A histidine sat at the heart of this site on the mRNA interferase HicA, the second of an adjacent pair in a loop. Its ring could both pack against greasy side chains and make hydrogen bonds. No binding was measured here: every structure was a prediction, and every outcome was inferred from those predictions.

The target sequence: MSIDYSKLRSLTARRLISALTQDGFKLEREKGSHRQYIHPEKGRVTISFHHPSDTFPPKTLKSIIQDAAWTEQDLKRLGLLK

The starting binder, a helical miniprotein of 90 residues: QFSKEEIAELKEEFKKLMEELRQLDQEFGEAFDKASEEEQDRVEEEWNRERDRLWDEFKARFGEMYDKYMTGLSQDEEEFLAKLEELINQ

Predicted starting complex, target first:
Amino acid sequence: MSIDYSKLRSLTARRLISALTQDGFKLEREKGSHRQYIHPEKGRVTISFHHPSDTFPPKTLKSIIQDAAWTEQDLKRLGLLK
Amino acid sequence: QFSKEEIAELKEEFKKLMEELRQLDQEFGEAFDKASEEEQDRVEEEWNRERDRLWDEFKARFGEMYDKYMTGLSQDEEEFLAKLEELINQ
């Protein structure tokens, strides 16, 4: 898996959540700053944010993308990578 | 329900929070880039903790008001500030 995460550092919570919803994830639980999204086949993604414009430290971002089971092709399809 | 003076205070303190977060992200981003692979997890843990601390301090004072006026995921920083300005000036 060779996704270039340096191209993704500007991704916001808003864009990630929009992409999760587009890819069939549903909000299952919201507690404090944490939201848990569930996909029937891909599993669970937890995203913690305080404002839609929040970005994420590099390894935190990588963990979110890995939990969503997104490939580079998925990122392009979902509008997260050019 | 909230006075124009209270909303103006929220607006100014939210602007300050965003600037503090930008500065914090710059400083921790530099620390992350200089850190060995072994230390990067620790740097990110501290980075996330400090972001949460700033937000928790803000929300302890302004959380109710922030939650009332911050609606939907489409409302970015600029849109939120513009909404508050409209409320102050109506």

That histidine was the target's His51, surrounded by the binder's Phe14, Trp55, Tyr66 and Met70. Further along the target, Pro57, Pro58, Lys59 and Thr60 met the binder's first two helices. Each step edited the binder and was compared with the parent sequence, the best design up to that point.

The first step was Gln75Leu, at a loop residue that grazed the target's His51 and Pro52. The ranking held about level, so the edit was not kept. Leucine also only brushed the surface. Neighboring binder residues gained polar contacts with the target's Arg14 while some packing on Pro52 and Ile17 went, perhaps an even trade.

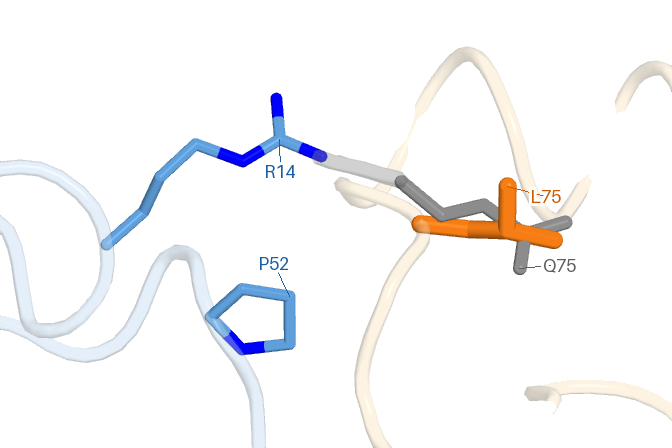
Gln75Leu beside the target's Arg14 and Pro52, with the old side chain in gray, the new one in orange and target residues in blue. The close-ups each come from a single predicted structure, whose polar contacts are dashed; the description keeps to bonds found in a majority of the models.

Trp47Phe shrank a ring on the second helix that lay against the target's Pro57 and Pro58. Predicted affinity fell sharply. The model could no longer place the binder with confidence, suggesting that the prolines needed tryptophan's broad face.

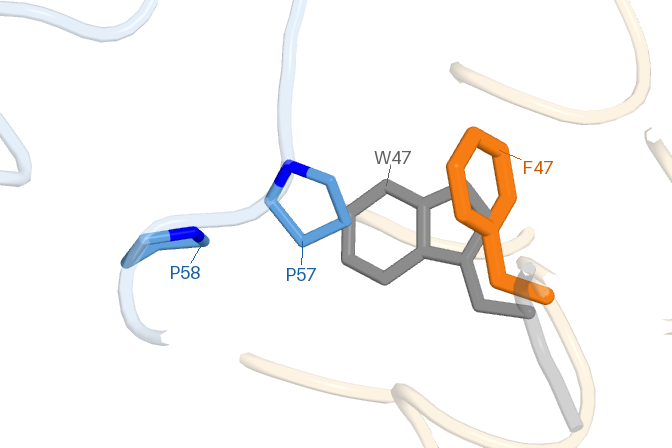
Trp47Phe with the target's Pro57 and Pro58.

Phe28Lys changed a first-helix residue with no consistent target contact. The design ranked better and became the parent sequence. Lysine stayed clear of HicA too, although the binder's Leu73 gained packing on the target's Pro52 and a backbone hydrogen bond to Arg14. Any benefit was presumably indirect.

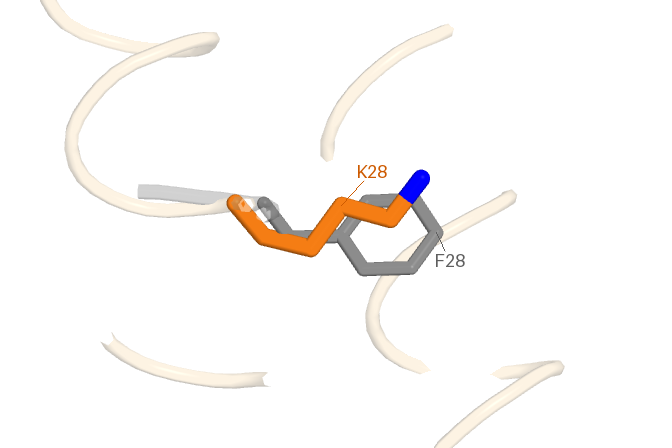
Phe28Lys, with no target residue close enough to draw.

Glu85Asp shortened an acid on the third helix, also out of steady contact with HicA. This variant ranked worse. The contacts offered no explanation, though aspartate is generally less comfortable in a helix.

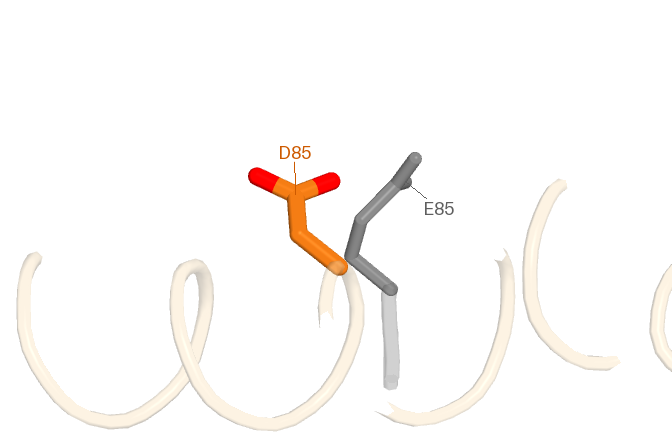
Glu85Asp, with no target residue in range.

Next came Phe14Trp/Phe32Tyr/Asp41Tyr. On the target, Phe14 had touched His51, Phe32 had covered Pro58 and Lys59, and Asp41 had formed a salt bridge with Lys59. The modelled interface deteriorated. All three new rings packed on the same partners, but the salt bridge was gone and the binder's Trp47 slipped off Pro58. Either loss could have mattered.

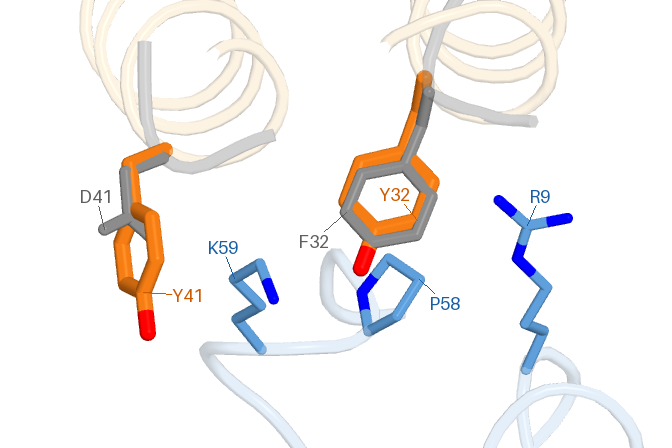
Phe32Tyr and Asp41Tyr near the target's Arg9, Pro58 and Lys59.

Leu73Gly removed a loop side chain that rested on the target's Ile17, Phe49 and Pro52, from a residue whose backbone bonded to Arg14. By the model, the result was less likely to bind. Glycine merely skimmed Pro52, probably leaving a hydrophobic patch uncovered and the loop looser.

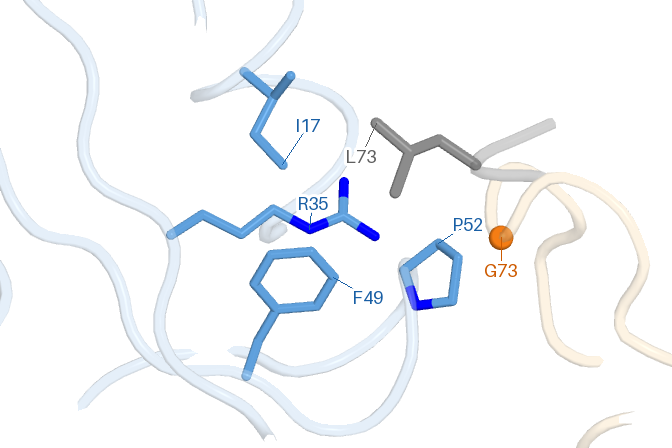
Leu73Gly with the target's Ile17, Arg35, Phe49 and Pro52.

In Arg51Gln/Trp55Gln, the arginine had lightly touched the target's Thr55 and Pro57, while the tryptophan had leaned on His50 and His51. The design ranked far worse, and no reliable binding arrangement emerged. Losing a large ring against the histidines was a plausible cause, but the two edits were not tested apart.

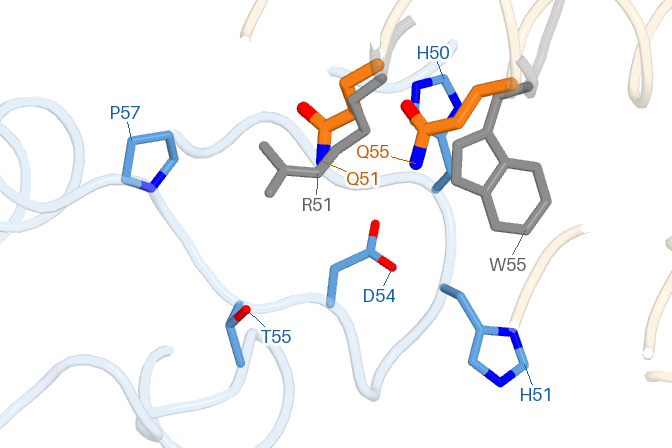
Arg51Gln and Trp55Gln, laid onto the parent's pose, by the target's His50, His51, Asp54, Thr55 and Pro57.

Phe14His/Gln40Arg/Glu44Asp altered the binder's contacts with the target's His51, with Lys59 and with the Pro57 to Thr60 stretch, respectively. Glu44 had hydrogen-bonded to the backbone of Lys59 and Thr60, and to the Thr60 side chain. Predicted affinity dropped steeply, leaving the binder's position uncertain. Aspartate may have been too short for those bonds, arginine may have repelled the lysine, and histidine offered more polar packing than phenylalanine.

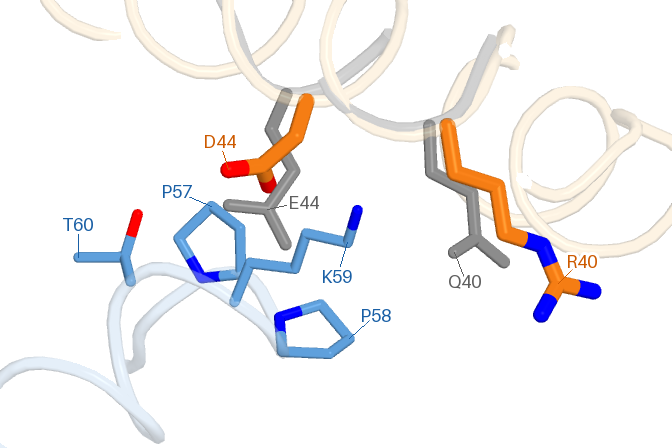
Glu44Asp and Gln40Arg, overlaid on the parent's pose, with the target's Pro57, Pro58, Lys59 and Thr60.

Phe62Tyr/Glu64Asp/Thr71Pro involved three residues without lasting target contacts. The variant ranked worse. The replacements made no such contacts either, yet hydrogen bonds from the binder's Tyr66 to His51 and from its Leu73 to Arg14 disappeared. The edits may have shifted the backbone carrying those residues.

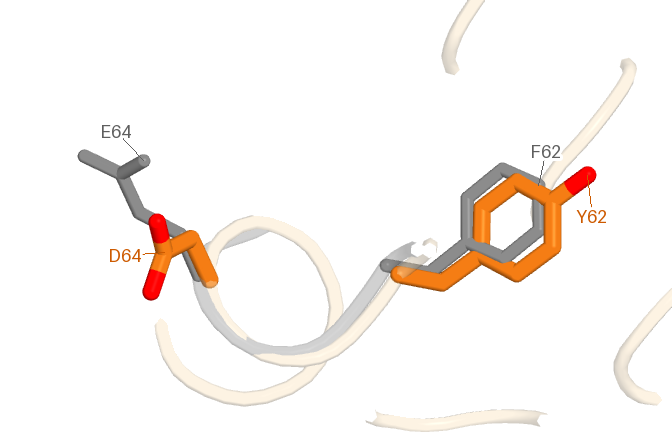
Phe62Tyr and Glu64Asp, with no target residue near enough to show.

Glu77His replaced a third-helix acid that just reached the target's His51. The modelled interface deteriorated. The new histidine bonded to His51 and packed on it and Ser53, but the binder's Tyr66 swapped its hydrogen bond to His51 for packing, and the binder's Lys59 lost a bond to His50. The new contacts apparently did not pay for the old.

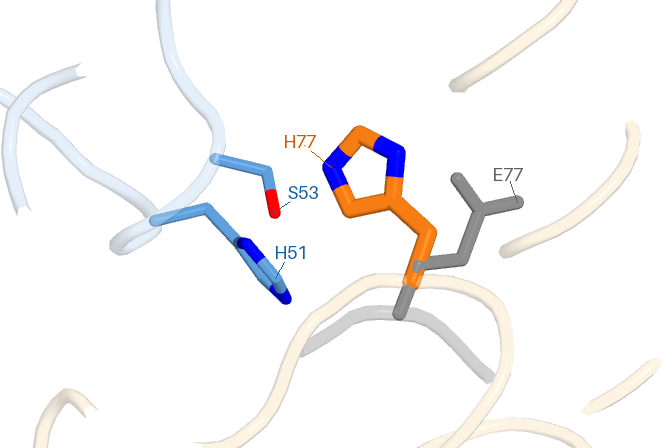
Glu77His beside the target's His51 and Ser53.

Arg51Leu revisited the binder arginine that skirted the target's Thr55 and Pro57. Predicted affinity fell. Leucine packed on Pro57, but the Tyr66 bond to His51 vanished again, and the target's Arg9 switched its salt bridge from the binder's Asp33 to Asp25. Positive charge may have suited this spot, since the arginine had paired with the target's Asp54 in the starting design.

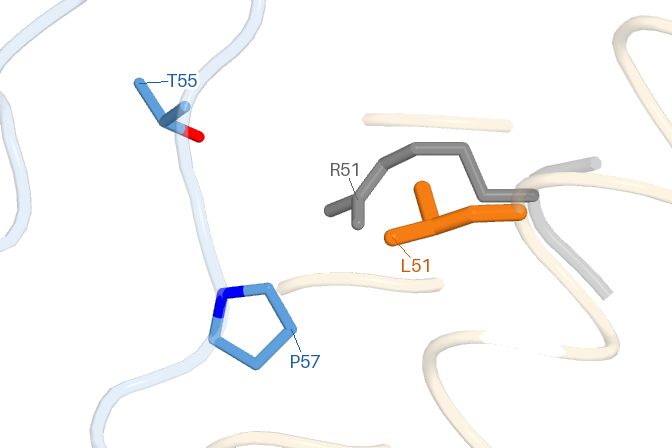
Arg51Leu with the target's Thr55 and Pro57.

Asp52His/Glu77Asp changed one acid that bonded to the target's His50 and another at the fringe of His51. The modelled interface improved, and both edits entered the parent sequence. The binder's His52 kept the bond to His50 and added packing. Asp77 bonded to His51 and Ser53 and packed on His51, this time without costing Tyr66 its hydrogen bond. The shorter acid seemed to fit well, though the credit could not be divided.

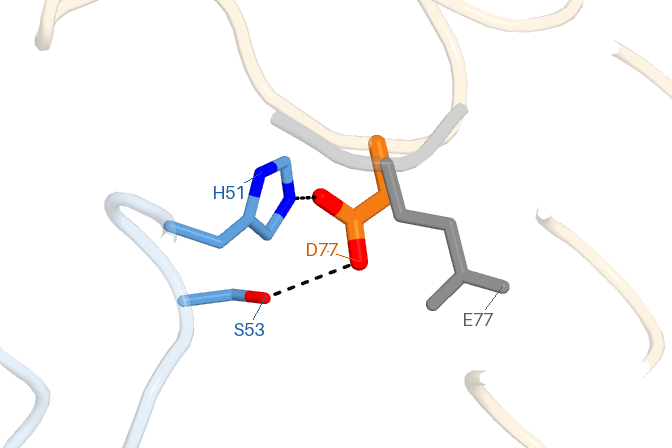
Glu77Asp next to the target's His51 and Ser53.

Phe32Leu/His52Tyr/Met70Phe followed, at residues lying respectively on the target's Pro58 and Lys59, on His50, and on His51 and Pro52. The model judged this design much less likely to bind. Phe70 preserved its packing, but Leu32 abandoned its partners and only grazed Arg9, while Tyr52 touched His50 without a hydrogen bond. The binder's Glu44 and Asn48 also lost their bonds to Thr60, suggesting that end of the interface had loosened.

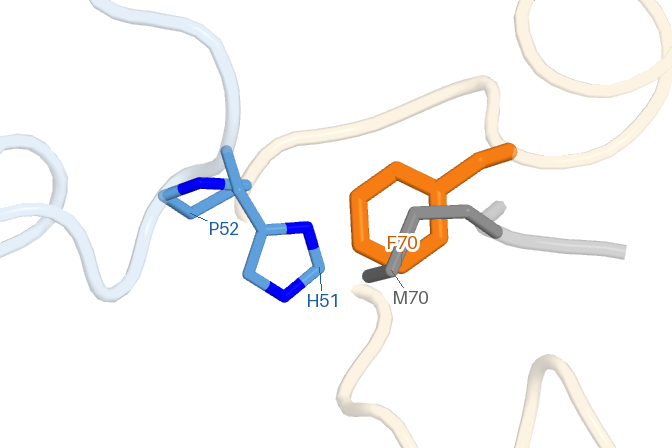
Met70Phe against the target's His51 and Pro52.

Trp47Leu/Asp76Gln/Asp77Met replaced the ring on the target's prolines, an acid barely reaching Arg14, and the acid bonded to His51 and Ser53. The design ranked far worse, with no trustworthy complex predicted. Shrinking Trp47 had been enough to do this before, although methionine's inability to replace the Asp77 bonds may have contributed.

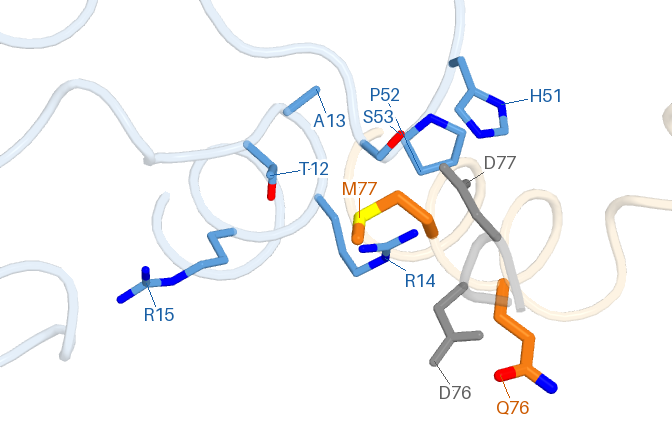
Asp77Met and Asp76Gln, superimposed on the parent's pose, near the target's Arg14, His51, Pro52 and Ser53.

In Asn48Leu/His52Asp/Ser74Glu, Asn48 had touched the target's Pro57 and bonded to Thr60, His52 had bonded to and packed on His50, and Ser74 had brushed Arg14. Predicted affinity rose, making this the new parent sequence. Leu48 stayed on Pro57 without the Thr60 bond, the restored Asp52 bonded to His50, and Glu74 found no steady partner. Leucine may have suited both the proline and its own helix, but no variant isolated it.

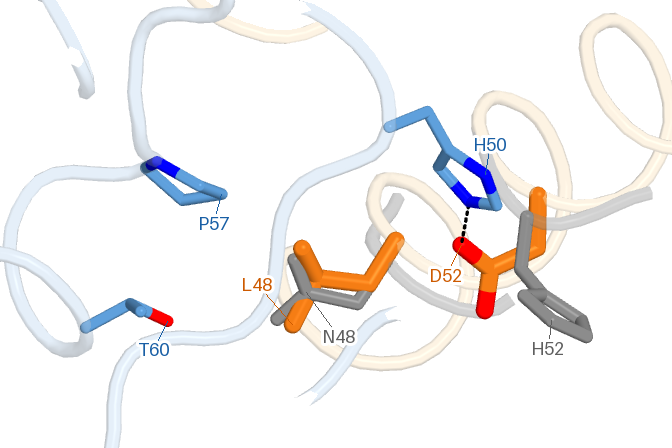
Asn48Leu and His52Asp with the target's His50, Pro57 and Thr60.

Asp25Tyr/Phe32Tyr/Gly72Ala changed the ring on the target's Pro58 and Lys59, plus residues that lightly met Thr55 and Pro52. The modelled interface deteriorated badly. Tyr25 packed on Thr55 and bonded to its backbone, Tyr32 kept the old packing, and Ala72 had no steady contact. However, the binder's Arg51 lost its salt bridge to Asp54 and Tyr66 its bond to His51, hinting that the binder had shifted.

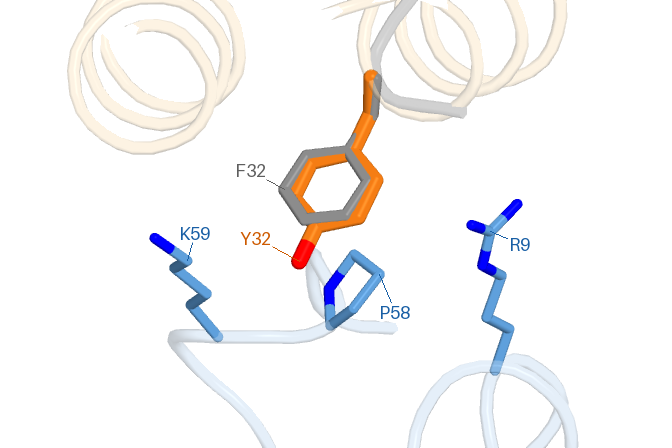
Phe32Tyr near the target's Arg9, Pro58 and Lys59.

The best design overall came from the Asn48Leu/His52Asp/Ser74Glu step. Its net edits were Phe28Lys/Asn48Leu/Ser74Glu/Glu77Asp, and it ranked far better than the start, with a confidently predicted interface.

Its sequence: QFSKEEIAELKEEFKKLMEELRQLDQEKGEAFDKASEEEQDRVEEEWLRERDRLWDEFKARFGEMYDKYMTGLEQDDEEFLAKLEELINQ

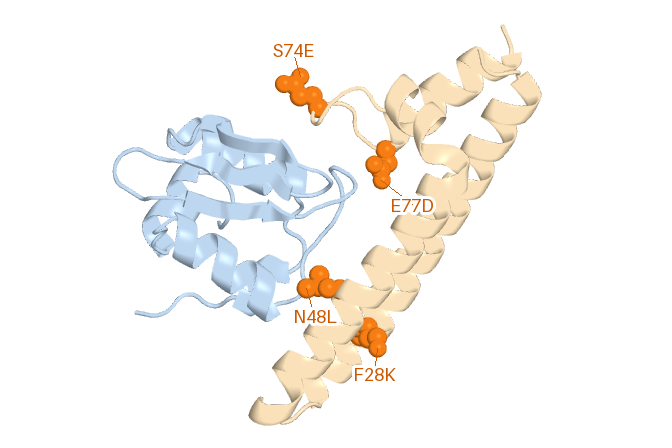
The whole final complex, with the target in pale blue, the binder in pale orange and side chains that differ from the start as orange spheres.

The predictions favored hydrophobic cover for the target's Pro57 and Pro58, above all from tryptophan at binder position 47, flanked by Phe32 and Leu48. They also favored leucine at binder position 73, over the target's Ile17, Phe49 and Pro52. Around the target's His50 and His51, the best design combined packing from Phe14, Trp55 and Met70 with hydrogen bonds from Asp52, Tyr66 and Asp77. Its Glu44 held the Lys59 and Thr60 backbone, while its Asp33, Asp41 and Arg51 paired with the target's Arg9, Lys59 and Asp54. Many of these preferences rested on combined edits or on contacts alone.

The model disfavored shrinking the binder's Trp47 or Leu73 and replacing Arg51 with leucine. Extra bulk was no dependable gain, and every variant that lost the hydrogen bond between the binder's Tyr66 and the target's His51 ranked worse, even when it made new contacts.